Scientist: The target is PrcB C-terminal, from Myroides: MKKRIILFSLILSSLLIGCDTTKKKSDKQIEETGIEALETETDISYIKANRYFVNNTLENKQVEYLKLTCQKDFDKYFGPSPVMGKNGEPTKIDFKKSFVLAIVGQVTDKETTFEVTSLKEKQNTIELKYRIKQDVVSRDYAIHPFEMIVVDNIYDKDIHFKIED

The starting minibinder is: MSVYAKLLKAEKKGNKLYLELDINGEKKKAIASKVSEKSNEYKGELPFYDQGDLHLLLINYKELEDGKADVEFEVIPVRPKQ

Colleague: The structures and effects we discuss are a model's predictions, plausible but unverified by measurement.

Scientist: The first variant has E to D at position 72 and K to L at position 81. E72 only grazes target R51 and N87, while K81 meets target D140 and Y141, salt-bridges to D109 and hydrogen-bonds to the R139 backbone.

Colleague: Predicted binding is weaker, so the starting design remains the parent. D72 pairs with target R51, but L81 loses both polar links, and binder R79 loses its hydrogen bond to target V54. The two mutations' effects can't be separated.

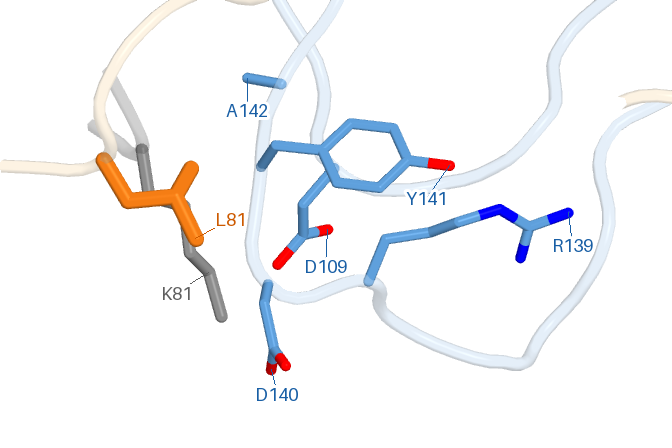
K81L beside target D109 and R139 through A142, with the old side chain gray, the new one orange and target residues blue. Here and below, any dashes link polar atoms that lie close in one sampled model; the text follows the consensus of the predictions, so the two can differ.

Scientist: What about Q to R at position 82? The glutamine just brushes target V107.

Colleague: Predicted binding is essentially unchanged, and the parent stays. Arginine is equally peripheral, apparently finding no partner for its charge.

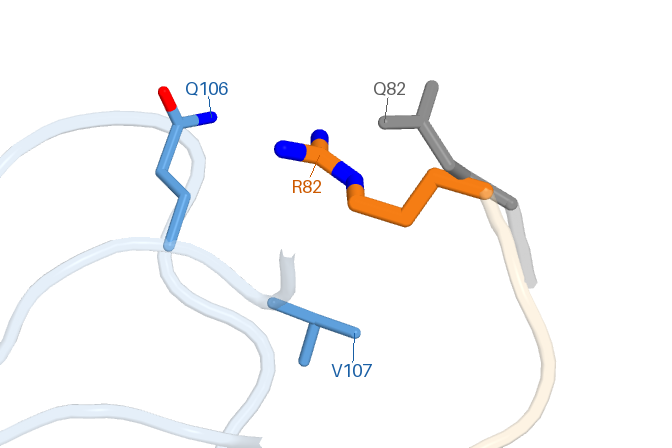
Q82R near target Q106 and V107.

Scientist: And P to M at position 47, where the proline rests against target Y141?

Colleague: That weakens predicted binding. Methionine still reaches Y141, but binder E74 loses its contacts with target R51. Proline's rigidity may help position the binder's strands.

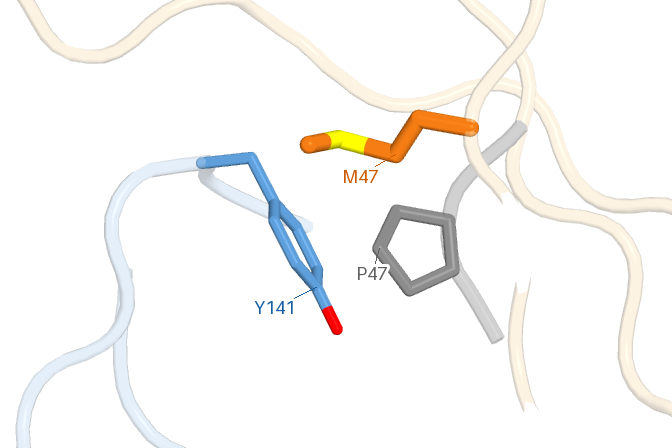
P47M beside target Y141.

Scientist: Next come E to H at position 45 and V to N at position 75. E45 salt-bridges to target R139, close to the like-charged E111. V75 touches target V83, and its backbone hydrogen-bonds to target S81.

Colleague: Together they give weaker predicted binding. H45 loses the salt bridge, and N75 keeps the backbone bond but leaves V83. Either loss could be responsible.

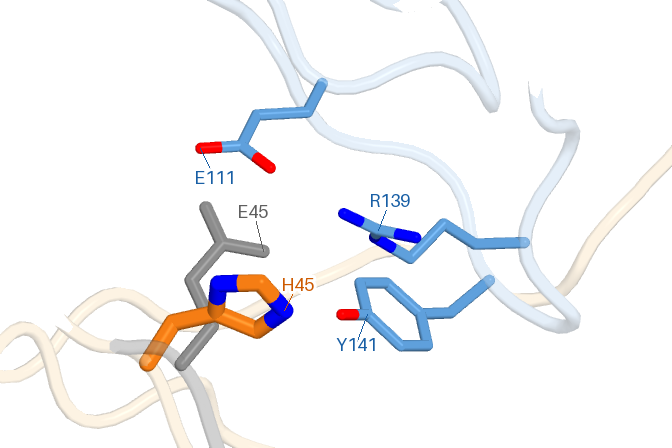
E45H near target E111, R139 and Y141.

Scientist: What does E to S at position 74 do? The glutamate lies against target N50 and R51, hydrogen-bonding to the R51 backbone.

Colleague: Binding is predicted to be weaker. Serine only skims those residues, probably too short to keep the hydrogen bond.

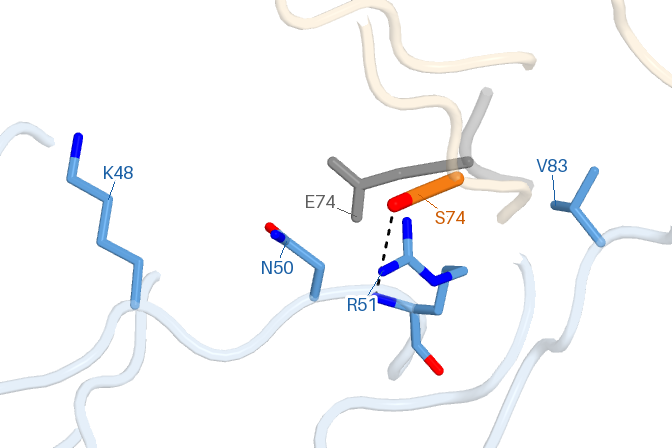
E74S near target K48, N50, R51 and V83.

Scientist: How about E to R at position 45, reversing the charge between target E111 and R139?

Colleague: Predicted binding comes out weaker. R45 pairs with E111 but gives up R139, and binder S2 and I76 lose contact with target M84 and I143, respectively. Since the histidine variant also lost it, R139 may be the more useful partner.

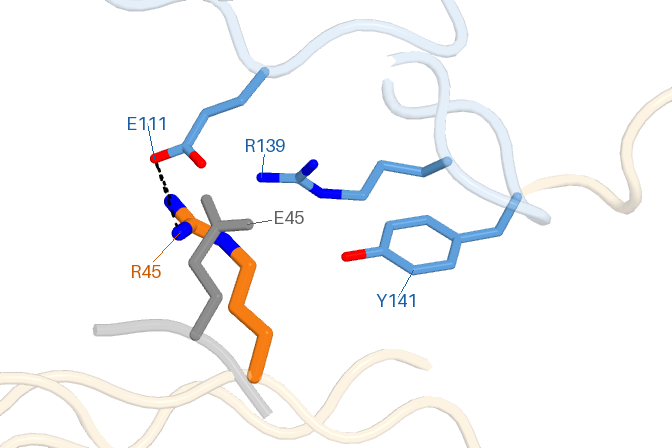
E45R near target E111, R139 and Y141.

Scientist: Then there is L to V at position 46, a strand residue with no lasting target contact.

Colleague: Predicted binding is stronger, and this becomes the parent. Valine makes no steady contact either. Binder E45 gains a hydrogen bond to target Y141, and E72 a salt bridge to target R51, but each also appears in weaker variants. Perhaps valine's preference for strands steadies the binder.

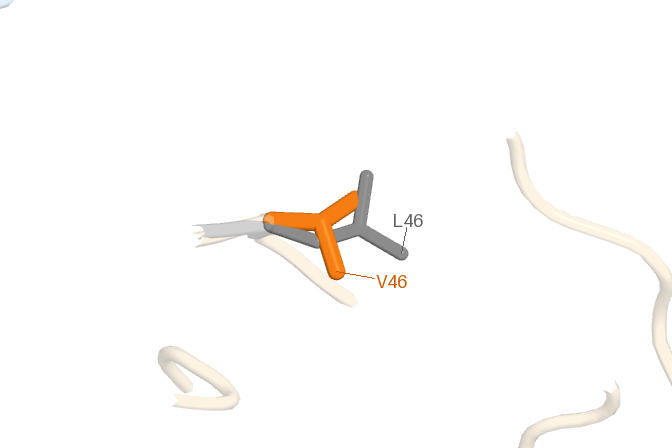
L46V, with no target residue close enough to be drawn.

Scientist: On that parent, what about K to S at position 81? The lysine still links to target D109 and the R139 backbone.

Colleague: Predicted binding holds about level, so lysine stays. Serine loses both links, merely grazing target D109 and A142. Those bonds seem dispensable here, perhaps because water competes for them.

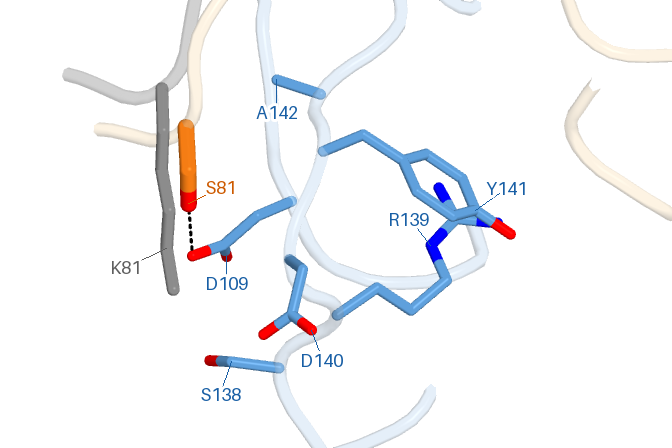
K81S near target D109 and S138 through A142.

Scientist: And D to Y at position 70? The aspartate forms a salt bridge with target K86.

Colleague: Predicted binding is far weaker, and the model cannot place the binder reliably. Lost charge or added bulk might be the cause, but there are no trustworthy contacts to check.

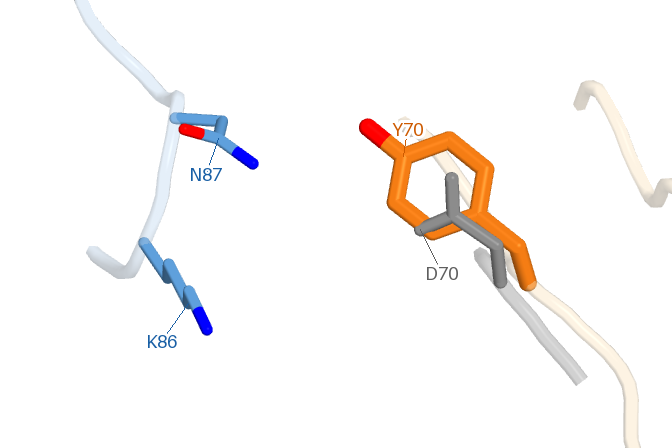
D70Y near target K86 and N87.

Scientist: Take Y to W at position 4 with P to Q at position 77. Y4 lightly touches target M84, and P77 sits against target F53.

Colleague: This pair leaves predicted binding much weaker, again without a dependable arrangement. Proline suits an aromatic face and restrains the backbone, so its loss may matter, but the larger tryptophan could also be responsible.

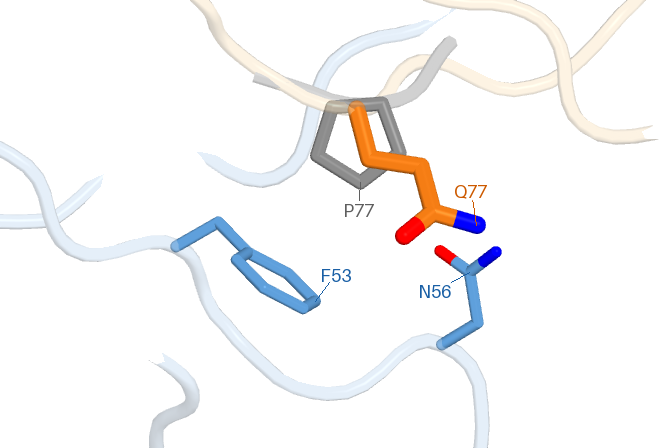
P77Q near target F53 and N56.

Scientist: What happens with E to D at position 74? The glutamate still touches target N50 and R51 and bonds to the R51 backbone.

Colleague: Predicted binding strengthens, giving a new parent. Aspartate keeps the backbone bond and adds a salt bridge to R51. Its shorter chain plausibly places the carboxylate to do both, which serine cannot.

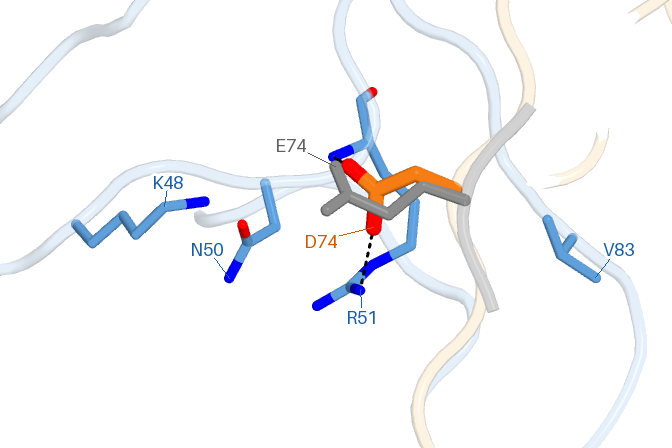
E74D near target K48, N50, R51 and V83.

Scientist: Consider V to T at position 75. The valine has its target V83 contact and its backbone bond to target S81.

Colleague: Despite the similar shape, predicted binding is far weaker. The backbone bond survives, but the V83 contact goes, as with asparagine. A polar group seems unwelcome in this hydrophobic spot.

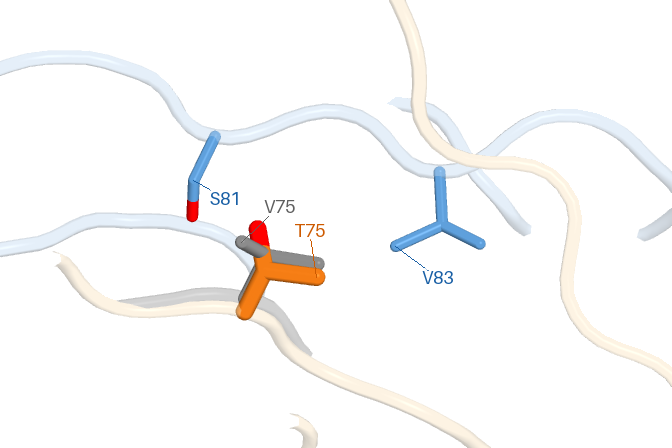
V75T beside target S81 and V83.

Scientist: Suppose we combine E to W at position 72 with D to E at position 74. Both acids pair with target R51, and D74 also bonds to its backbone.

Colleague: The prediction is much weaker binding. W72 lies against target G85 and K86 instead, while E74 keeps a salt bridge but lacks the backbone bond. A looser hold on R51 is a likely reason, though neither mutation is isolated.

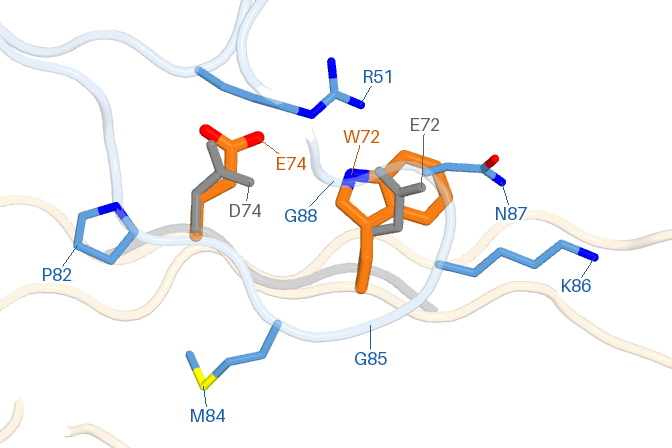
D74E and E72W near target R51, P82 and M84 through G88, with the old binder laid onto the new pose.

Scientist: And A to V at position 5, in the first strand? The alanine has slight contact with target V83 and M84.

Colleague: Predicted binding gets weaker. Valine makes no steady target contact, and binder F73 comes away from target V83. The extra bulk may disturb local packing.

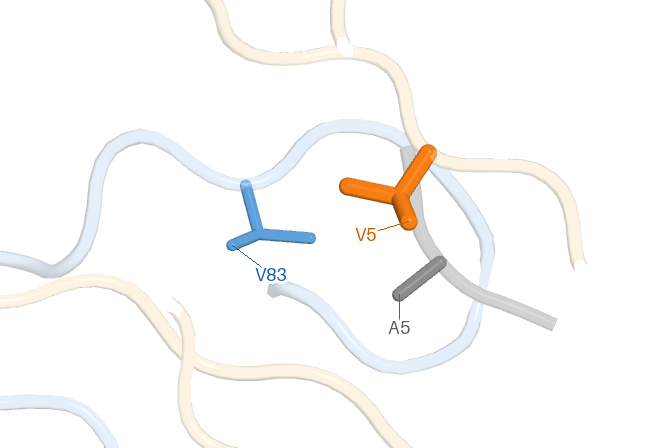
A5V near target V83.

Scientist: What of I to V at position 23 with R to Y at position 79? I23 has no stable target contact. R79 meets target N56, V107 and A142, sharing a backbone hydrogen bond with A142.

Colleague: Predicted binding is stronger, and both mutations are kept. Y79 retains N56 and the A142 bond and trades V107 for I143, whose hydrophobic side chain may suit the ring. V23 stays off the interface but could contribute indirectly. Binder V75 loses its target V83 contact, so that contact alone cannot explain the threonine result.

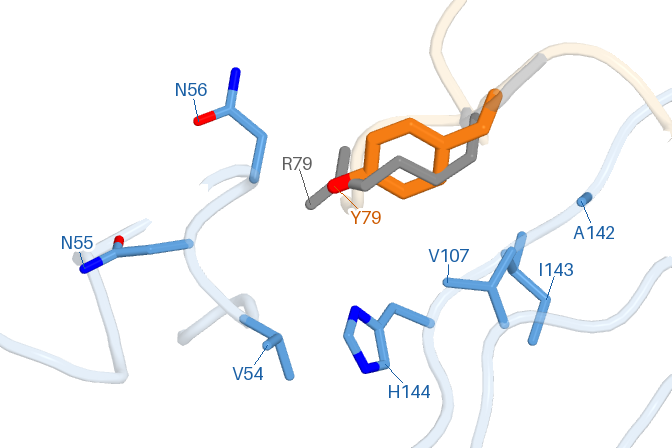
R79Y near target V54 through N56, V107 and A142 through H144.

Scientist: Which design is best overall?

Colleague: That last variant, carrying I23V, L46V, E74D and R79Y. Its predicted binding is far stronger than the starting design's, and its interface is modelled with confidence.

Its sequence is: MSVYAKLLKAEKKGNKLYLELDVNGEKKKAIASKVSEKSNEYKGEVPFYDQGDLHLLLINYKELEDGKADVEFDVIPVYPKQ

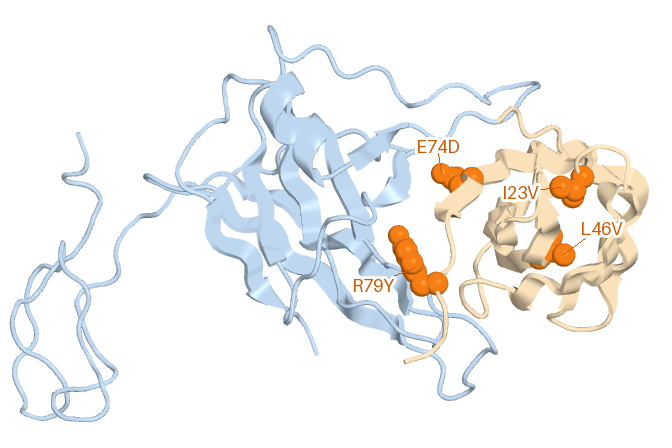
The final complex, with the target pale blue, the binder pale orange and side chains that differ from the start as orange spheres.

Scientist: So what does this target want from a binder?

Colleague: The predictions favor an interface carried largely by binder positions 72 to 79, with backbone hydrogen bonds from 73, 75 and 79 to target R51, S81 and A142. They favor acids facing the target's arginines: E72 and the short D74 at R51, and E45 at R139. Nonpolar side chains do the rest, with binder P47, L54, L56 and V78 around target Y141, P77 at F53, and F73 at V83. Binder positions 2 to 4 hold target M84. Tyrosine at 79 and valine at 23 are supported only as a pair, while valine at 46 helps on its own.

Binder positions 81 and 82 show some tolerance. The predictions argue against polar residues at 75, serine at 74, arginine at 45, methionine at 47, tyrosine at 70 and extra bulk at 5.